# Substitutions in a minibinder against a Microgenomates plasmid stabilization protein

## The starting design

The starting design is a 79-residue helical minibinder modeled against a plasmid stabilization protein from the Microgenomates group. All structures and binding outcomes here are computed, and none has been tested experimentally.

Target sequence: MKRVLFHPRSLKFLKKISKSDSTRVLNHISQLENVRKHPNLDIKKLATAKKTYRLRVGTIRVIFEMGENSNIIYIHDIDYRGNIY

Starting binder sequence: SSDELMTRLVNALIQSQINIPNAVQLQFALRFIQIFARVESPEDLRRLEEFLERLIREGPGITAEDIERFVREMERRLQ

Here is the predicted structure of the unmutated complex.
């Protein structure tokens, strides 16, 4: 069973946004444990980093690390995808 | 800081509760995040700190029922 760990900045972001958005993001993150059963997840592999992926949830982007043989899904960052003012 | 405490507590919850499904762990994590967004009193911060210490000390000995009871009490206090 894979476990999720959060970088501090990811949790700070979840605390800052609305409860409904945090719920939606965390529900999508929970589905990463069994990606094959959730083909509707919007995931892309990032070419610039090993075992690093981006999950989109509406306007929110989740950067995470996941290996085939790792029991850990590490949530590096959660932020709005257009991070331009 | 309270953000450091939140991070330690949420990650300790996930790491220590090996028998709780990931989706349930994350639902508890959401409730803790919402508690930390509302908590203001030093007394309530101390309660959260003591629960973190309990998670570390007792590990898998803490059940989902124990966590639910604590979370409900904190939610009640913050109403």
């Amino acid at each position: 069973m894979k476990r999720v760990l959060f970088h501090p900045r990811s949790l700070k972001f979840l605390k800052k946004i609305s409860k409904s958005d945090s719920t939606r993001v965390l529900n999508h993150i929970s589905q990463l444990e069994n990606v094959r059963k959730h083909p509707n997840l919007d995931i892309k592999k990032l070419a610039t980093a090993k075992k690093t992926y981006r999950l989109r949830v509406g306007t929110i982007r989740v950067i995470f690390e996941m290996g085939e043989n790792s029991n850990i899904i590490y949530i590096h960052d959660i932020d709005y995808r257009g991070n331009i003012y | 800081s309270s953000d450091e405490l939140m991070t330690r507590l949420v990650n300790a919850l996930i790491q220590s509760q090996i028998n709780i499904p990931n989706a349930v762990q994350l639902q508890f994590a959401l409730r803790f995040i919402q508690i930390f967004a509302r908590v203001e009193s030093p007394e309530d911060l101390r309660r959260l700190e003591e629960f973190l210490e309990r998670l570390i000390r007792e590990g898998p000995g803490i059940t989902a029922e124990d966590i639910e009871r604590f979370v409900r009490e904190m939610e009640r206090r913050l109403q």

The binder's first helix runs along the target strand from Arg3 to Phe6 and reaches the adjoining helix, where binder Asp3 forms a salt bridge with target Lys15. Its second helix lies across the target's helical surface, from Leu14 to Glu33. Each candidate is compared with the working design, the best found up to that point.

## Gln25Asp, Leu26Ile and Ala37Ser

Per the model, Gln25Asp, Leu26Ile and Ala37Ser together probably impair target recognition severely. Beforehand, binder Leu26 packs against target Phe6, Ile29 and Ser30, Ala37 rests on target Lys15, and Gln25 grazes target Arg3. The candidate has no reliable bound arrangement, and the responsible substitution cannot be identified.

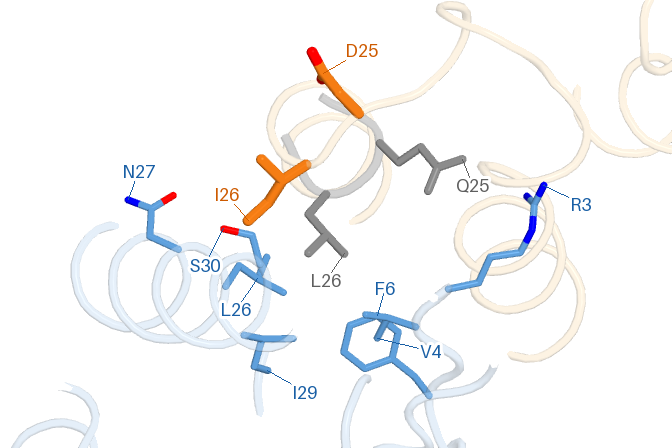
Leu26Ile and Gln25Asp are overlaid on the earlier pose near target Arg3, Phe6 and Ile29, with old side chains gray, new ones orange and target residues blue. These views use one predicted model apiece and draw its polar contacts as dashes; the description keeps to bonds found in a majority of the models.

## Ile14Phe, Leu26Ile and Ile33Tyr

For this binder, combining Ile14Phe, Leu26Ile and Ile33Tyr is predicted to hinder binding greatly. Binder Ile14 originally packs against target Val4 and Phe6, and Ile33 against target Leu14 and Lys15. Aromatic rings may crowd these sites, but the model settles on no placement, and Leu26Ile could also contribute.

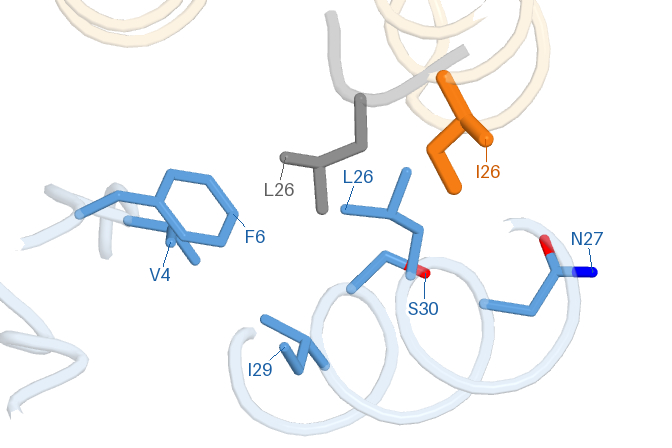
Leu26Ile is shown with target Phe6, Ile29 and Ser30.

## Leu30Met

Following Leu30Met, the binder is expected to hold the target less tightly. Methionine keeps leucine's contacts with target Thr23 and Leu26 but loses Ser22, and binder Gln27 loses its hydrogen bond to target Asn27. The slimmer, more flexible side chain may fill this patch less well.

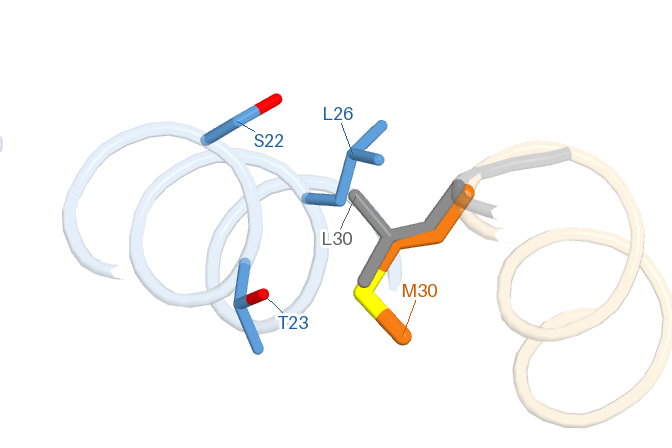
Leu30Met is shown with target Ser22, Thr23 and Leu26.

## Phe36Gly

Phe36Gly probably impairs recognition severely, according to the model. No dependable complex emerges, although the phenylalanine only brushes target Lys15. Contacts do not explain the result; glycine may destabilize the second helix or remove internal packing.

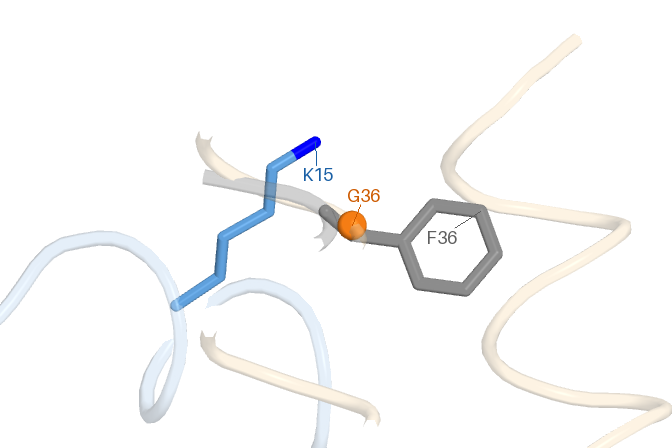
Phe36Gly is shown with target Lys15.

## Ile18Thr, Leu26Asn and Ala37Arg

Together, Ile18Thr, Leu26Asn and Ala37Arg hinder predicted binding. Binder Asn26 hydrogen-bonds to target Asn27 and Ser30, Arg37 reaches the backbone of target Leu14, Lys15 and Ile17, and Thr18 largely withdraws from target Arg3. The new polar contacts may not repay the lost leucine packing against target Phe6 and Ile29.

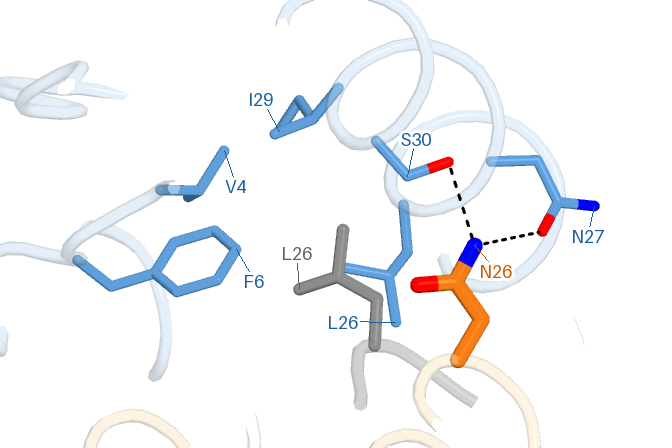
Leu26Asn is shown with target Phe6, Asn27, Ile29 and Ser30.

## Ile33Asp

With Ile33Asp, the binder is expected to bind much less tightly. Isoleucine's packing against target Leu14 and Lys15 gives way to an uncertain placement. Despite the nearby lysine, burying a carboxylate in this largely nonpolar spot is probably costly.

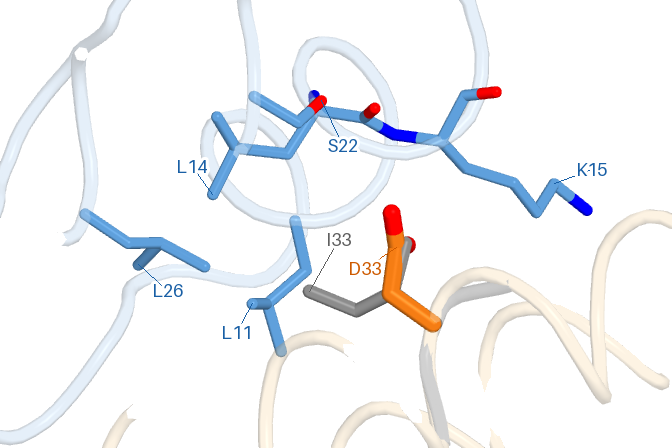
Ile33Asp is overlaid on the earlier pose beside target Leu11, Leu14 and Lys15.

## Ile33Trp

The model indicates that Ile33Trp probably damages recognition severely. Tryptophan is hydrophobic, yet it too yields no reliable complex. Together with the aspartate result, this suggests that the site beside target Leu14 requires both nonpolar character and modest size.

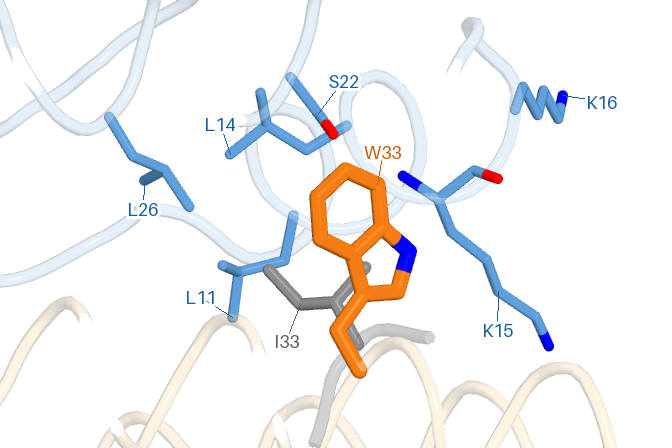
Ile33Trp is shown with target Leu11, Leu14 and Lys15.

## Gln25Leu

For this binder, Gln25Leu is predicted to help binding. Leucine, like glutamine, only skims target Arg3, so the changes appear elsewhere. Hydrogen bonds form from binder Gln15 to the target Val4 backbone, from Asn22 to the target Lys2 backbone, and from the Ile20 backbone to target Arg3, while Gln15 leaves target Leu5. Leucine may help seat the neighboring loop. This candidate becomes the working design.

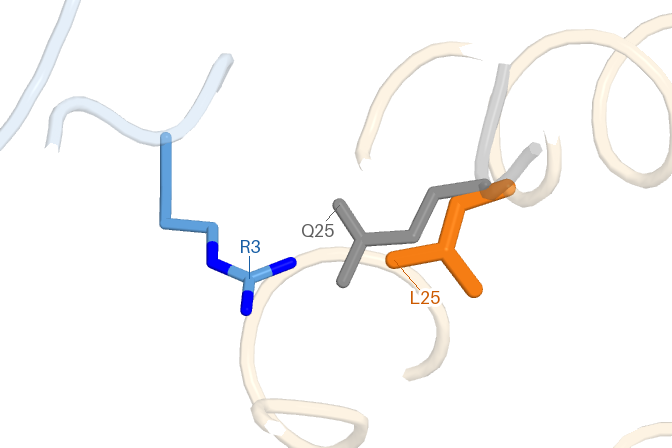
Gln25Leu is shown with target Arg3.

## Gln27Leu

After Gln27Leu, weaker binding is expected. Leucine cannot reproduce glutamine's hydrogen bond to target Asn27 and finds no lasting contact of its own. The backbones of binder Gln17, Ile18 and Ile20 also lose their hydrogen bonds to target Arg3, suggesting a wider shift.

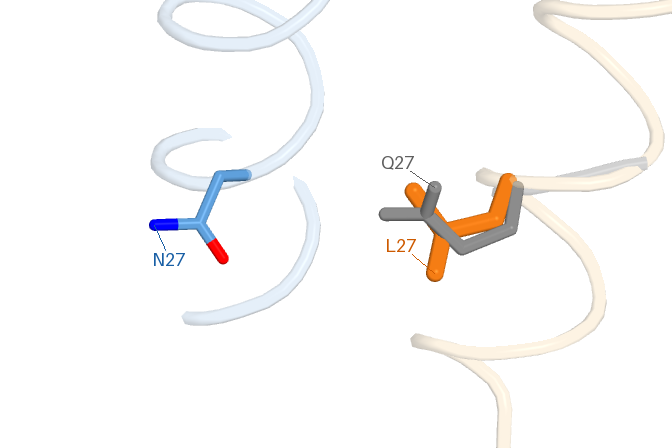
Gln27Leu is shown with target Asn27.

## Gln15Thr, Ile18Pro and Leu52Ala

Per the model, Gln15Thr, Ile18Pro and Leu52Ala probably leave recognition intact. Binder Thr15 trades a hydrogen bond to the target Val4 backbone for packing against target Leu5, and Pro18 preserves the backbone bond to target Arg3. Position 52 makes no steady target contact either way. The working design is unchanged.

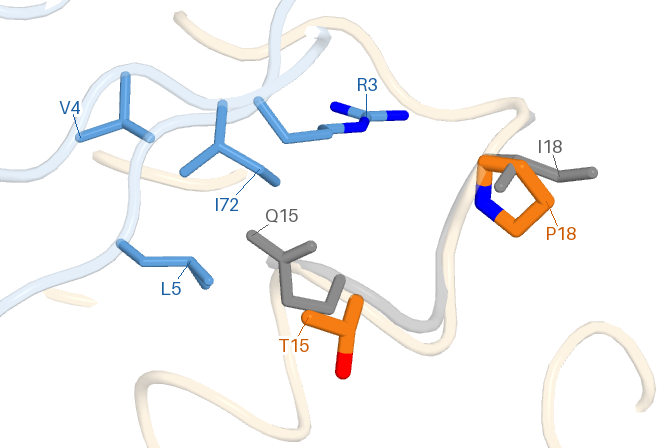
Gln15Thr and Ile18Pro are shown with target Arg3, Val4 and Leu5.

## Asp3Thr, Ile18Lys and Leu30Tyr

The combination of Asp3Thr, Ile18Lys and Leu30Tyr is roughly neutral for predicted binding. Binder position 3 loses its salt bridge to target Lys15, and position 18 its backbone bond to target Arg3. Tyr30 retains leucine's contacts and adds target Lys19, possibly offsetting those losses. None is carried forward.

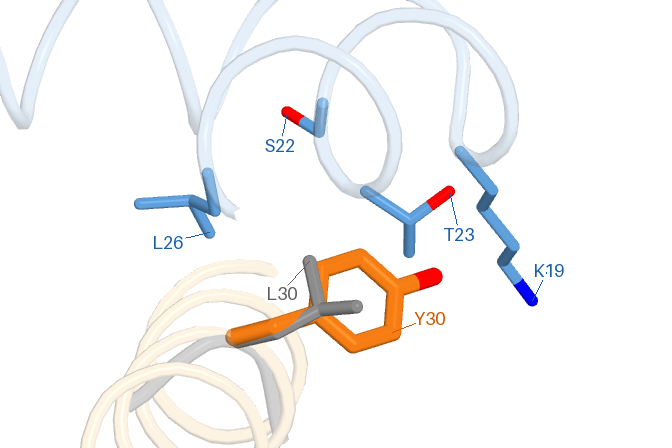
Leu30Tyr is shown with target Lys19, Ser22, Thr23 and Leu26.

## Asn19Gly, Asn22Pro and Ala37Lys

Following Asn19Gly, Asn22Pro and Ala37Lys, the binder should, by prediction, bind about as tightly as the working design, which is retained. Binder Pro22 gives up hydrogen bonds to target Lys2, Arg3 and Glu33 but still packs against Glu33. Gly19 drops a marginal contact with target Arg3, and Lys37 adds a bond to the target Ile17 backbone. Asparagine's polar contacts thus appear replaceable.

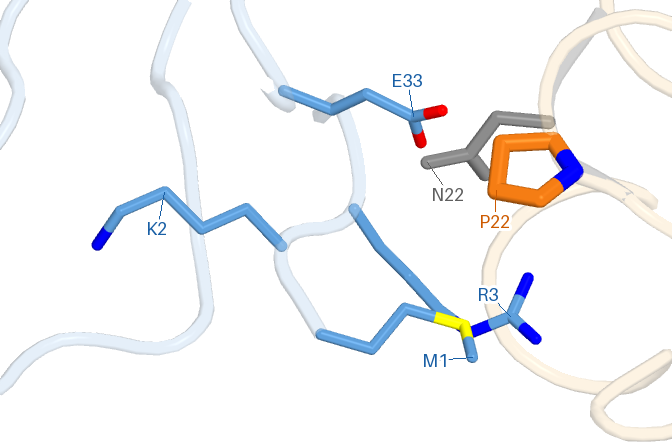
Asn22Pro is shown with target Lys2, Arg3 and Glu33.

## Asn11Leu

In the model, Asn11Leu probably impairs recognition severely. The asparagine packs against target Leu5 and Phe6 and hydrogen-bonds to the Phe6 backbone, whereas leucine contacts only target Leu11. Binder Val10, Ile14 and Gln15 also lose contacts with the target strand. The amide probably holds the first helix in register, which a nonpolar side chain cannot do in the same way.

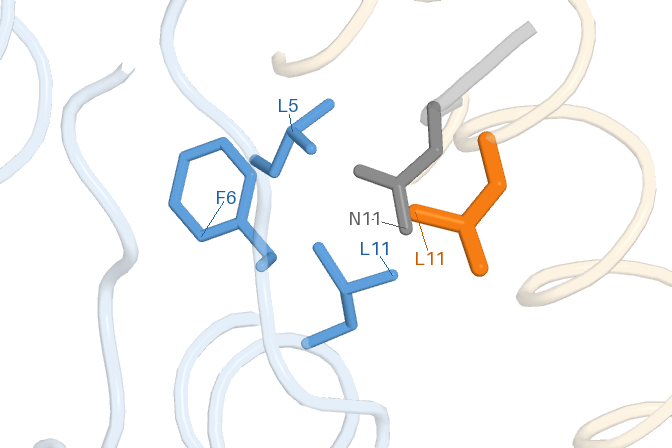
Asn11Leu is shown with target Leu5, Phe6 and Leu11.

## Thr7Phe, Gln15Asn and Asn22Glu

For this binder, Thr7Phe, Gln15Asn and Asn22Glu are predicted to hinder binding greatly. Binder Phe7 adds contact with target His7, but the shorter Asn15 loses the bond to the target Val4 backbone. Glu22 bonds to that backbone while bringing its negative charge close to target Glu33. Repulsion and looser strand packing are both plausible causes.

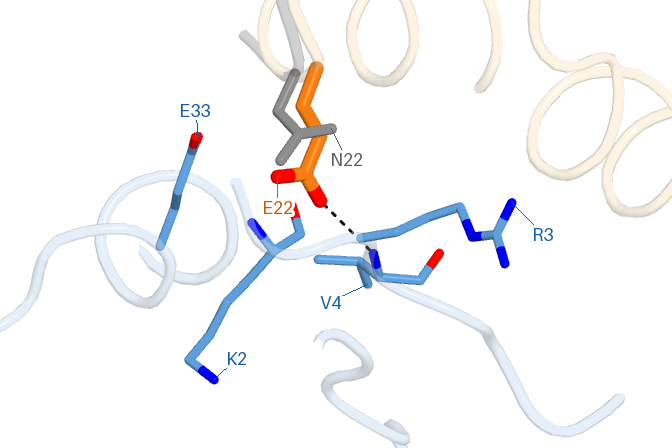
Asn22Glu is shown with target Arg3, Val4 and Glu33.

## Gln15Thr, Asn22Leu and Ile56Arg

With Gln15Thr, Asn22Leu and Ile56Arg, the binder is expected to bind more tightly. Binder Leu22 replaces asparagine's hydrogen bonds with packing against target Val4 and Glu33, while Thr15 again exchanges its backbone contact for packing against target Leu5. Position 56 has no steady target contact before or after. Added nonpolar contact along the strand may explain the gain, although no substitution is isolated. All three enter the working design.

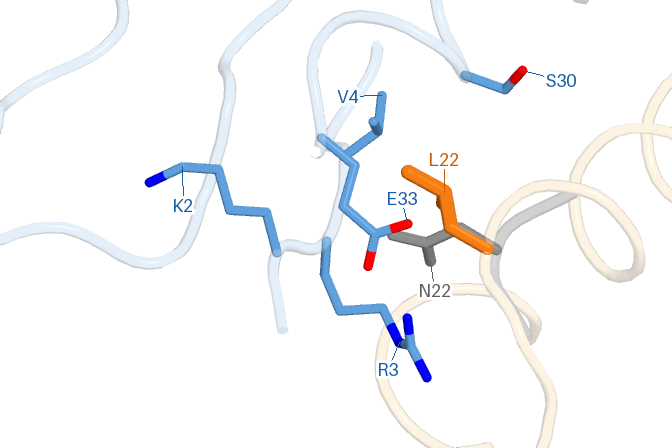
Asn22Leu is shown with target Arg3, Val4 and Glu33.

## Met6Ile, Leu25Glu and Phe36Glu

Per the model, Met6Ile, Leu25Glu and Phe36Glu probably impair recognition severely, even though binder Glu25 and Glu36 form salt bridges with target Arg3 and Lys15, respectively. Ile6 loses most of methionine's packing against target Leu11 and Lys15, and the Gln17 and Ile20 backbones release target Arg3. Charge pairing apparently cannot compensate.

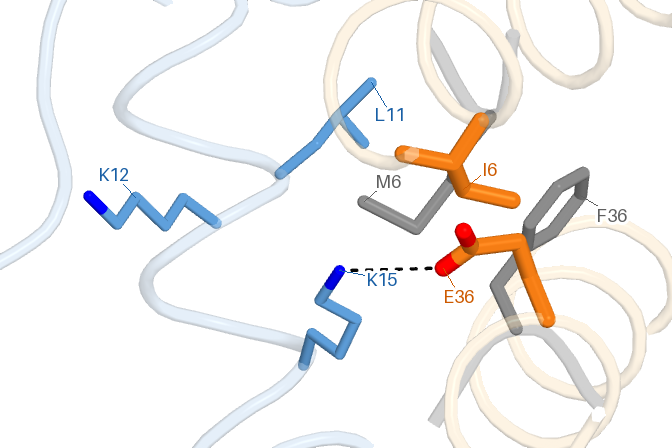
Met6Ile and Phe36Glu are shown with target Leu11, Lys12 and Lys15.

## Met6Phe, Leu22Val and Gln34Asn

Met6Phe, Leu22Val and Gln34Asn together greatly hinder predicted binding. Binder Phe6 and Asn34 keep their predecessors' partners, but the shorter Val22 no longer reaches target Val4. Contacts also shift along the first helix, where Val10 leaves target Phe6. Either change could contribute.

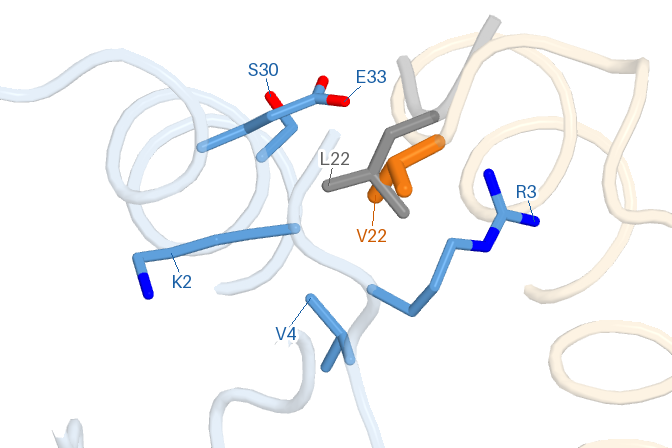
Leu22Val is shown with target Val4 and Glu33.

## Asp3Glu, Gln17Thr and Leu22Tyr

Following Asp3Glu, Gln17Thr and Leu22Tyr, much weaker binding is expected. Binder Glu3 keeps the salt bridge to target Lys15, and Tyr22 adds packing against target Arg3 and a bond to the Val4 backbone. However, positions 17 and 20 lose their backbone bonds to target Arg3, and binder Leu26 leaves target Phe6 and Ile29. The larger ring may push its neighbors away.

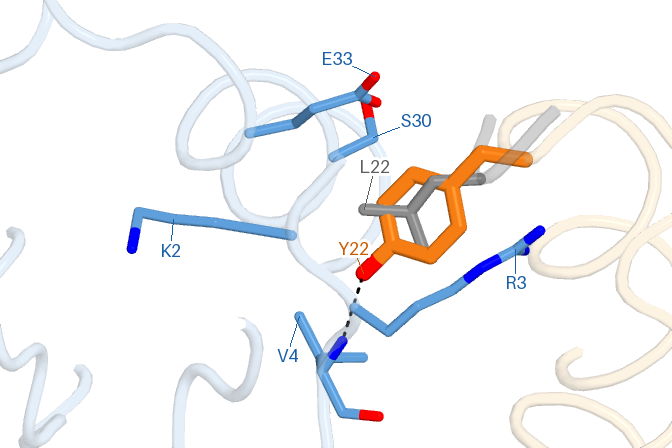
Leu22Tyr is shown with target Arg3, Val4 and Glu33.

## The final design

The best design carries Gln15Thr, Asn22Leu, Gln25Leu and Ile56Arg. Its interface is modeled with confidence, and its predicted binding is far better than that of the starting design.

Final binder sequence: SSDELMTRLVNALITSQINIPLAVLLQFALRFIQIFARVESPEDLRRLEEFLERLRREGPGITAEDIERFVREMERRLQ

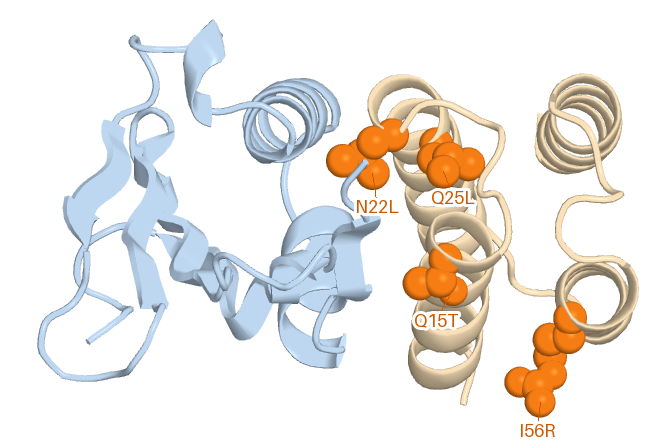
The final complex is shown with the target pale blue, the binder pale orange and the substituted side chains as orange spheres.

## What the predictions favor

The predictions favor a binder that follows the target strand closely. Binder Asn11 supplies an amide for the target Phe6 backbone, Val10 and Ile14 cover the Phe6 side chain, and Thr15 packs against target Leu5. The backbones of binder residues 14, 17, 18 and 20 hydrogen-bond to target Arg3, with a nonpolar Leu25 alongside.

On the second helix, medium-sized hydrophobic side chains fare best: Leu22 against target Val4 and Glu33, Leu26 against target Phe6 and Ile29, Leu30 against target Thr23 and Leu26, and Ile33 against target Leu14 and Lys15. Phe36 and Gln27 are worth keeping, although neither is a prominent contact in the final complex.

Single substitutions argue against leucine at binder positions 11 and 27, methionine at 30, aspartate or tryptophan at 33, and glycine at 36. Combined substitutions suggest, less firmly, avoiding an acid or a change from leucine's size at 22, and not trading hydrophobic packing for extra hydrogen bonds or salt bridges.